# Editing a minibinder against a DUF4304 domain-containing protein

The target was a DUF4304 domain-containing protein from a Myxococcales bacterium.

Target sequence: MPAPQAQDHHPDQILDFLAKRGFDGLRARKRGTAVIVESGPHSEPLNHFRVRRDTVHLWRLDFADHRGRWESTLFRGQLDALLEIVVSQFPWTISNPERI

Starting binder sequence: ESAEALAFVAQMEELAEAAEAAETSAEAEAAYDLFFRVFRRFVRRFEGGGPISPETQKKLEKIYRKLRRVVRRVRRRNQ

Structure prediction before any mutation:
Amino acid sequence: MPAPQAQDHHPDQILDFLAKRGFDGLRARKRGTAVIVESGPHSEPLNHFRVRRDTVHLWRLDFADHRGRWESTLFRGQLDALLEIVVSQFPWTISNPERI
Amino acid sequence: ESAEALAFVAQMEELAEAAEAAETSAEAEAAYDLFFRVFRRFVRRFEGGGPISPETQKKLEKIYRKLRRVVRRVRRRNQ
């Protein structure tokens, strides 16, 4: 069966989760089954990670590389569980690179 | 944190330095390809593992920030 689409409420849900934990300056957008988390100007966005639906209830986590390609991980689970992994184990991947 | 984790971090740092020092986009991209292979192994080995020290997290943050600046530079040169 094909993976379900990401829903309209998912981008804001993800951004709210991250903002509550001190990670701001990010944007999120739907693309097919995934929500992409990015930063920087809209003309030159820099991808950080994405979460993509695998089944009705389960998601997968991918990190962006320098070419905008997705490096898959073995992490699979509920959306909030994957977001917790990012903020608790890999927070350096979403830290604001343009601090001032 | 383990010596293995620190070895992965040192490898990632070395590769980010190589990408920053690269004179061509091809050289930078090759260093990045290796960086992300090491990053992938790091993620897999430390999936659900013990905490990384705050000092190591700060070092990783600096490495990642450097990587992001170099990625933007390479993208501009290719335009």
């Amino acid at each position: 069966m094909p993976a379900p689409q990401a829903q309209d409420h998912h981008p804001d849900q993800i951004l709210d989760f991250l903002a509550k934990r001190g990670f701001d300056g990010l944007r999120a957008r739907k693309r097919g089954t995934a929500v992409i988390v990015e930063s920087g100007p809209h003309s030159e966005p820099l991808n950080h990670f994405r979460v993509r639906r695998d089944t009705v209830h389960l998601w997968r986590l991918d990190f962006a590389d320098h070419r905008g390609r997705w490096e898959s991980t073995l992490f699979r689970g509920q959306l909030d569980a994957l977001l917790e992994i990012v903020v608790s184990q890999f927070p350096w991947t979403i830290s604001n690179p343009e601090r001032i | 944190e383990s010596a293995e984790a620190l070895a992965f971090v040192a490898q990632m740092e070395e590769l980010a330095e190589a990408a920053e020092a690269a004179e061509t986009s091809a050289e930078a991209e090759a260093a990045y390809d290796l960086f992300f292979r090491v990053f992938r192994r790091f993620v897999r080995r430390f999936e659900g593992g013990g905490p990384i020290s705050p000092e190591t997290q700060k070092k990783l943050e600096k490495i990642y920030r450097k990587l992001r600046r170099v990625v933007r530079r390479v993208r501009r040169r290719n335009q």

All structures and effects on binding described here were computed predictions rather than measurements.

## F39Y + R65Y

The F39Y + R65Y variant was predicted to bind worse than the starting design, which remained the current lead. In helix 2 of the binder, F39 had rested against the target's F63 and W92, while R65 in helix 3 had sat near the like-charged target R99. The variant could not be placed reliably on the target. A hydroxyl at position 39 may have suited those aromatic neighbours poorly, but neither edit was tested alone.

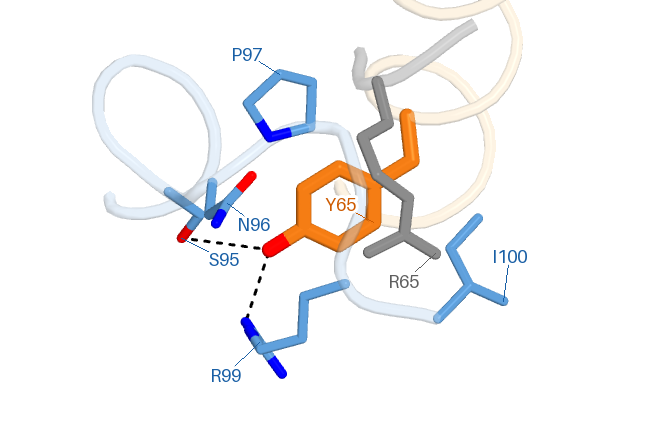
R65Y near target S95, P97 and R99, with the old side chain in gray, the new one in orange and target residues in blue. These views use one predicted model apiece and draw its polar contacts as dashes; a bond that most other predictions lack is treated as absent in the text.

## F39L

The predicted affinity of the F39L variant came out behind the current lead's. No dependable bound arrangement emerged, so the new contacts were unknown. Leucine kept the position hydrophobic but gave up the flat ring, suggesting that the target's F63 and W92 needed phenylalanine's size or shape as well as its nonpolar character.

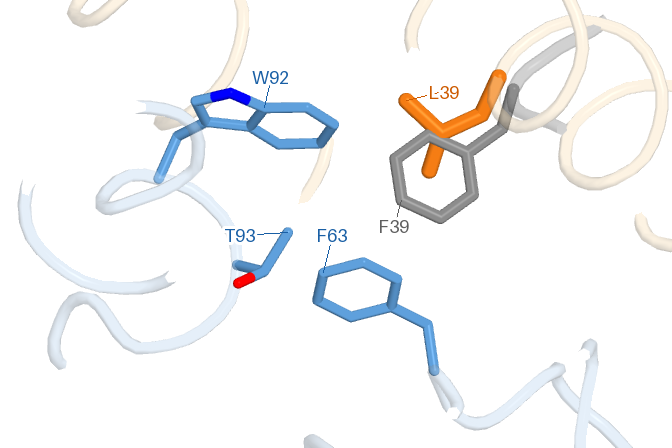
F39L laid onto the earlier design's pose, beside target F63, W92 and T93.

## V43Y

V43Y was a setback for predicted binding. The binder's V43, a turn further along helix 2, had nestled against the target's T73 and F90. With tyrosine there, the position of the binder became uncertain. A large ring with a polar tip may not have fitted a space occupied by a small, branched side chain.

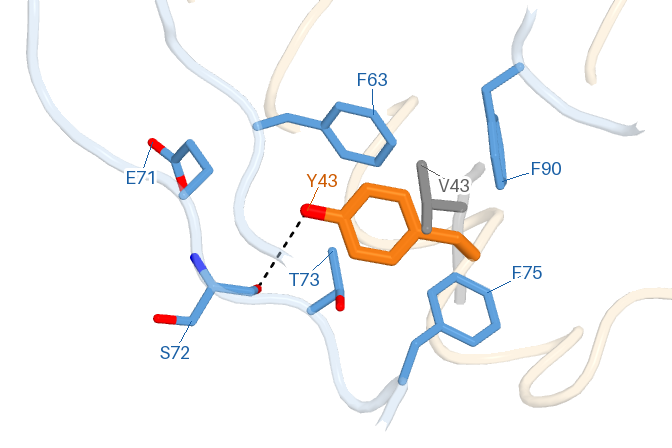
V43Y among target F63, T73, F75 and F90.

## D33E + R72K

After D33E + R72K, predicted binding remained comparable, and the current lead was kept. The longer E33 preserved the binder's salt bridge to target R67 and also leaned against target H66, forming a hydrogen bond with it. In helix 3, R72 had lacked a steady partner, and K72 only grazed target E98. Both edits conserved charge, and the extra contacts brought no evident gain.

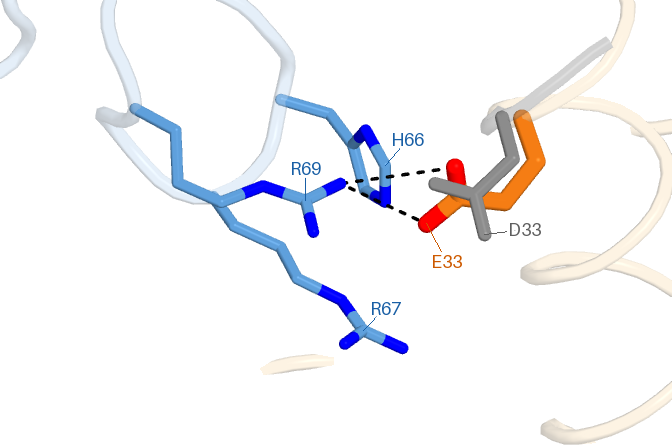
D33E beside target H66, R67 and R69.

## Y64W

Y64W had no net effect on predicted binding and was not carried forward. In helix 3, the binder's tyrosine had lain against target W92 and T93 and formed a hydrogen bond to the T93 backbone. Tryptophan did the same. Both side chains combine an aromatic face with a hydrogen-bond donor, which probably made them interchangeable here.

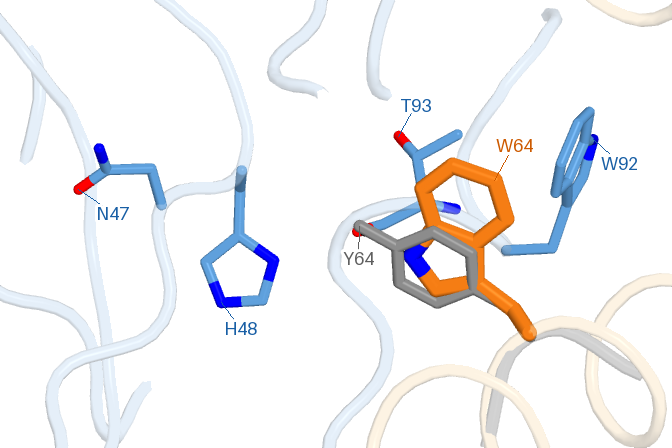
Y64W with target N47, H48, W92 and T93.

## E47A + R65A

The binder bearing E47A + R65A was predicted to hold the target better, and it became the current lead. E47, in the loop after helix 2, had pressed against the target's hydrophobic L74 and F75, and A47 kept the F75 contact. A65 met target P97, where arginine had sat close to target R99. The binder's V43 also reached target F63.

Each edit removed a charge from a plausibly awkward setting, one beside nonpolar residues and the other beside a like charge. Their separate contributions were unknown.

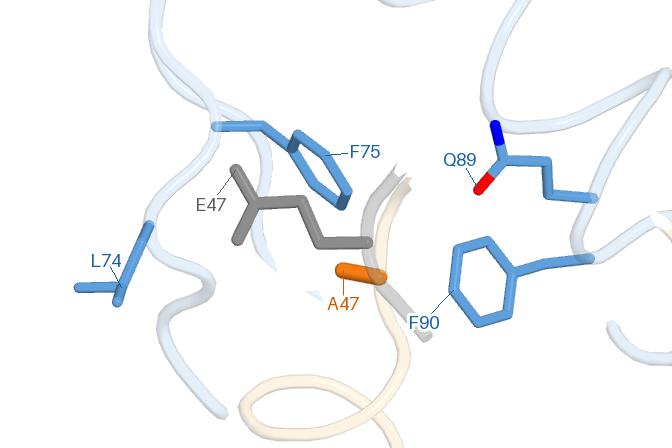
E47A near target L74, F75 and F90.

## E29K

The E29K variant was judged detrimental to predicted binding. E29, early in binder helix 2, had formed a salt bridge with target R67, and the variant yielded no trustworthy pose. Reversing the charge probably put two positive groups close together, so the result did not show how much the salt bridge itself was worth.

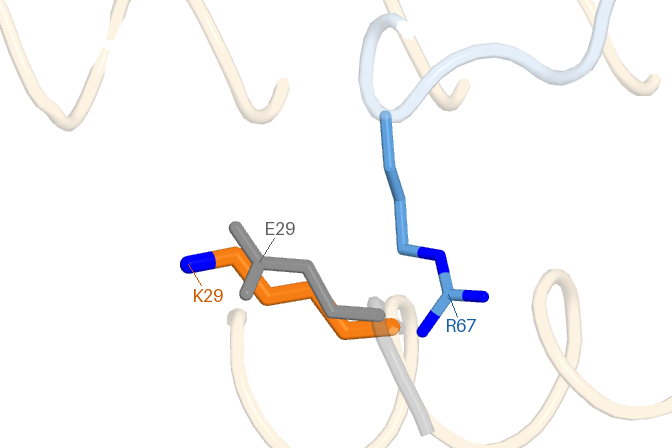
E29K beside target R67.

## Y32M

The computed affinity of the Y32M variant came out far ahead, making it the current lead. In the previous lead, Y32 in helix 2 had leaned on target R67, whereas methionine settled against the neighbouring H66. A flexible, unbranched side chain may have fitted this target loop better than a rigid ring. Contact with H66 could not be the whole explanation, because tyrosine had also touched it in the starting design.

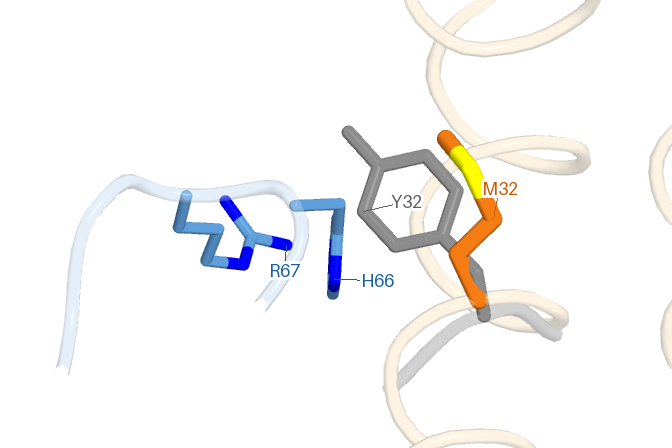
Y32M next to target H66 and R67.

## F36L

F36L was a large setback for predicted binding. The binder's F36, in the middle of helix 2, had covered target D65 and H66. Leucine touched D65 and E71 but no longer H66. Elsewhere, binder I52 gained contact with target W92, while binder D33 lost its packing with H66, F39 lost target T93, and R76 lost its salt bridge to target E44. The ring at position 36 seemed to help seat the whole binder.

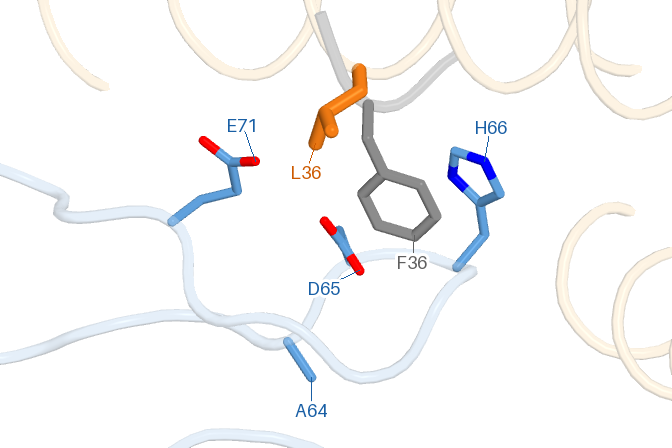
F36L among target D65, H66 and E71.

## M32T

Predicted binding deteriorated sharply after M32T. Threonine still touched target H66, as the binder's methionine had, so the identity of the partner did not explain the drop. Being shorter, more polar and branched close to the backbone, threonine may have covered the histidine less well. It is also less favorable in a helix.

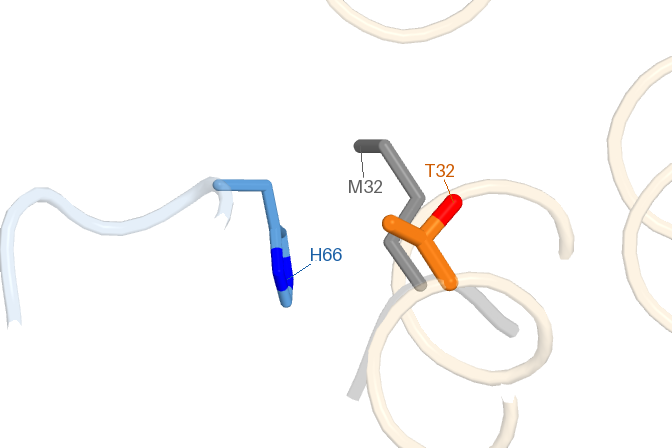
M32T beside target H66.

## F36V

F36V severely impaired predicted binding. Like leucine, valine kept target D65 and traded H66 for E71. Binder F39 lost its contacts with target W92 and T93, and the salt bridge from binder R76 to target E44 disappeared. New contacts from binder R44 to target L74 and binder I52 to W92 did not compensate. Both aliphatic replacements had thus given up H66, strengthening the case for a ring at position 36.

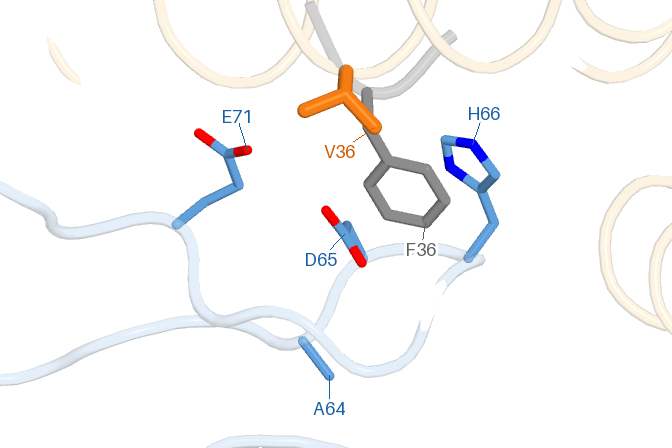
F36V among target D65, H66 and E71.

## R75K + R76E

The binder bearing R75K + R76E was expected to hold the target far less well than the current lead. Near the end of helix 3, R75 had donated a hydrogen bond to the backbone of target P45, and R76 had paired with target E44. K75 only brushed those residues, and E76 had no lasting partner. Lysine's shorter reach and the new negative charge near E44 were both plausible causes.

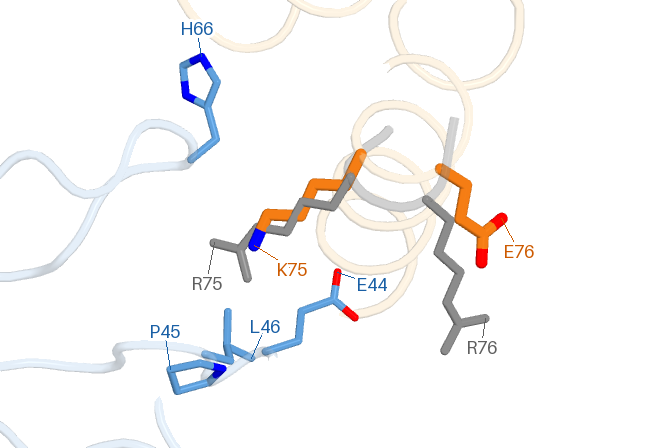
R75K + R76E near target E44, P45 and L46.

## E29W

The verdict on the E29W variant was unfavorable for predicted binding. Tryptophan lay against target H66 and R67, replacing the salt bridge from the binder's glutamate to R67. Although an aromatic ring can stack with histidine or arginine, the added bulk apparently suited this spot less well than the smaller, polar side chain.

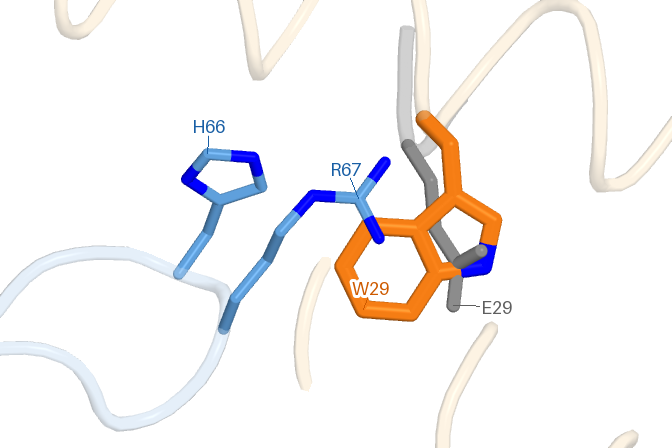
W29 from the E29W edit with target H66 and R67.

## F36L + F39I

The predicted affinity of the F36L + F39I variant fell far behind the current lead's. These edits removed two rings from binder helix 2, one that had met target D65 and H66 and another that had met target F63, W92 and T93. No convincing complex was obtained. Since F36L alone had already been very costly, the effect of F39I could not be separated out.

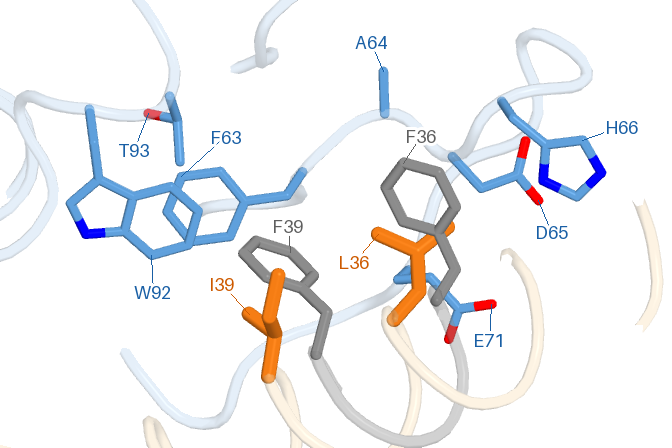
F36L + F39I with target F63, D65, H66, W92 and T93.

## F36Y + R72L

F36Y + R72L was an improvement in predicted binding and became the current lead. Y36 retained the ring and its contacts with target D65 and H66. Binder R72 had only skimmed target G40 and P41, whereas leucine made nonpolar contact with target E44 and L46. Binder A65 also reached target I100, and binder R68 shifted a hydrogen bond from the backbone of target S95 to that of N47.

The hydroxyl may have suited the polar surroundings of position 36, or leucine may have tightened the fit of helix 3. Neither edit was isolated.

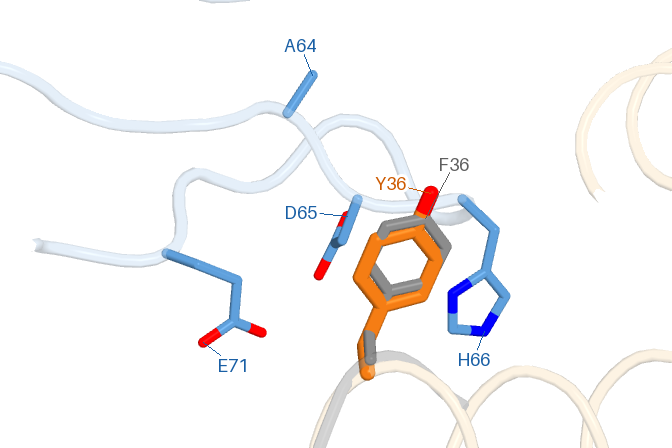
F36Y among target D65, H66 and E71.

## R69K + L72M

Predicted binding weakened after R69K + L72M. In helix 3, the binder's R69 had formed a hydrogen bond to the backbone of target P97, which lysine scarcely reached. M72 kept leucine's contacts with target E44 and L46, but binder A65 lost target I100. The missing hydrogen bond offered one explanation, though methionine could also have contributed.

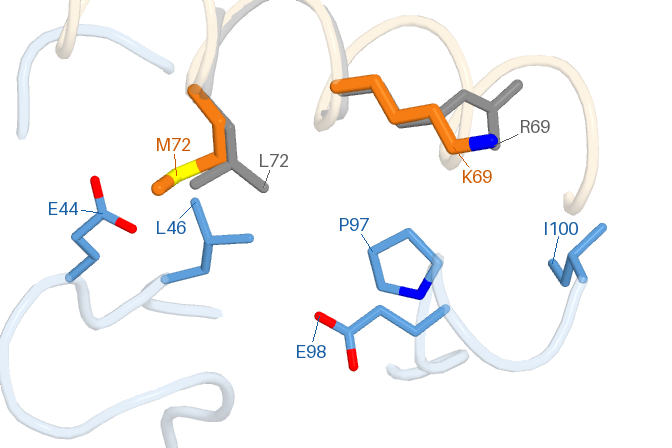
R69K + L72M near target E44, L46, P97 and I100.

## L60T

L60T brought a large loss in predicted binding. Both leucine and threonine touched target W92 from binder helix 3, but the smaller, polar threonine presumably covered less of its ring. Further along, binder A65 lost target P97 and binder L72 lost target E44 and L46, while R75 gained contact with E44. This pattern suggested that L60 helped position the rest of the helix.

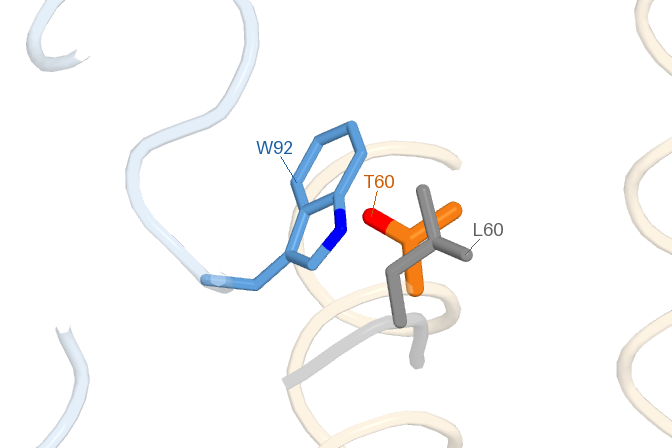
L60T beside target W92.

## F8R

The binder bearing F8R was predicted to bind more tightly, and it became the current lead. Position 8 lay in helix 1, and neither side chain made sustained contact with the target. Elsewhere, binder D33 gained a backbone hydrogen bond to target H66, binder R69 settled against target P97, and binder L72 exchanged target L46 for E98. Binder R40 lost its salt bridge to target E71. These scattered shifts did not clearly explain the gain, which was presumably indirect.

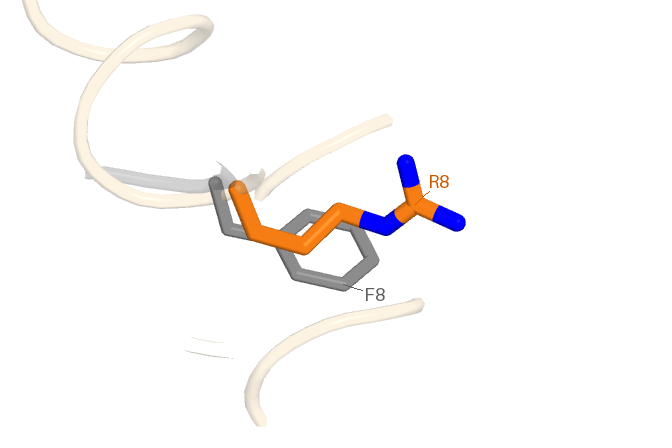
F8R, with no target residue close enough to be drawn.

## E29N

The E29N variant proved inconsequential for predicted binding and was not adopted. In the current lead, the binder's E29 made only glancing contact with target H66 and R67. N29 rested against R67 and formed a backbone hydrogen bond with H66. Taken with the lysine and tryptophan variants, this suggested that a modest polar residue was enough, and that a negative charge was dispensable in this lead.

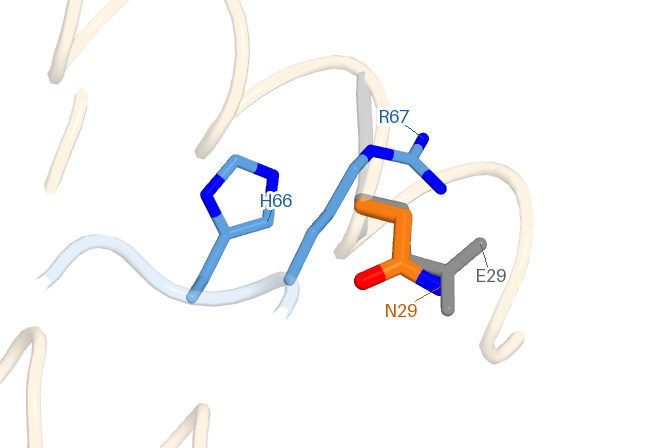
E29N beside target H66 and R67.

## The final design

The best design overall carried F8R + Y32M + F36Y + E47A + R65A + R72L. It was predicted to bind far better than the starting design, with a confidently modelled interface.

Final binder sequence: ESAEALARVAQMEELAEAAEAAETSAEAEAAMDLFYRVFRRFVRRFAGGGPISPETQKKLEKIYAKLRRVVLRVRRRNQ

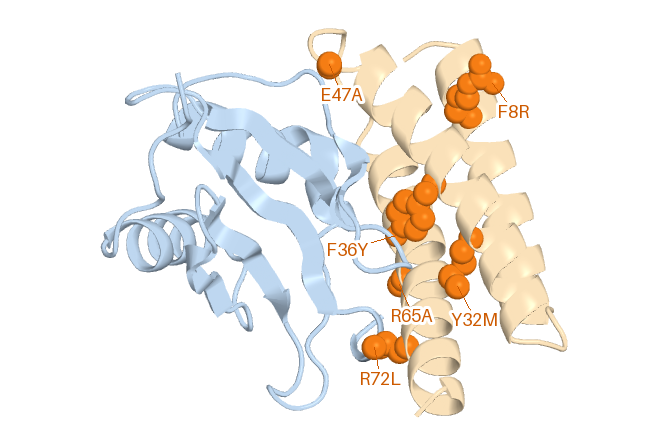
The final complex, with the target in pale blue, the binder in pale orange and the side chains that differ from the start as orange spheres.

## What this target wants from a binder

At the target's D65–R67 loop, the predictions favored methionine at binder position 32, an aromatic ring at 36 and an acidic residue at 33 to pair with R67. Threonine at 32 and leucine or valine at 36 were very costly. Position 29 accepted glutamate or asparagine, while lysine and tryptophan were disfavored.

Around the target's F63, F90 and W92, they favored close nonpolar contact from binder F39, V43 and L60, with tyrosine or tryptophan at 64. Leucine at 39, tyrosine at 43 and threonine at 60 were choices to avoid. Binder F42 also met W92 but was never varied.

Toward the edges, the predictions favored alanine at binder positions 47 and 65, facing target F75 and P97, and leucine at 72. They also favored keeping binder R69 and R75 for hydrogen bonds to the target backbone, and R76 opposite the acidic target E44 and E98. These preferences all came from paired edits and were therefore less certain. Away from the interface, arginine was favored over phenylalanine at binder position 8, for reasons the contacts left open.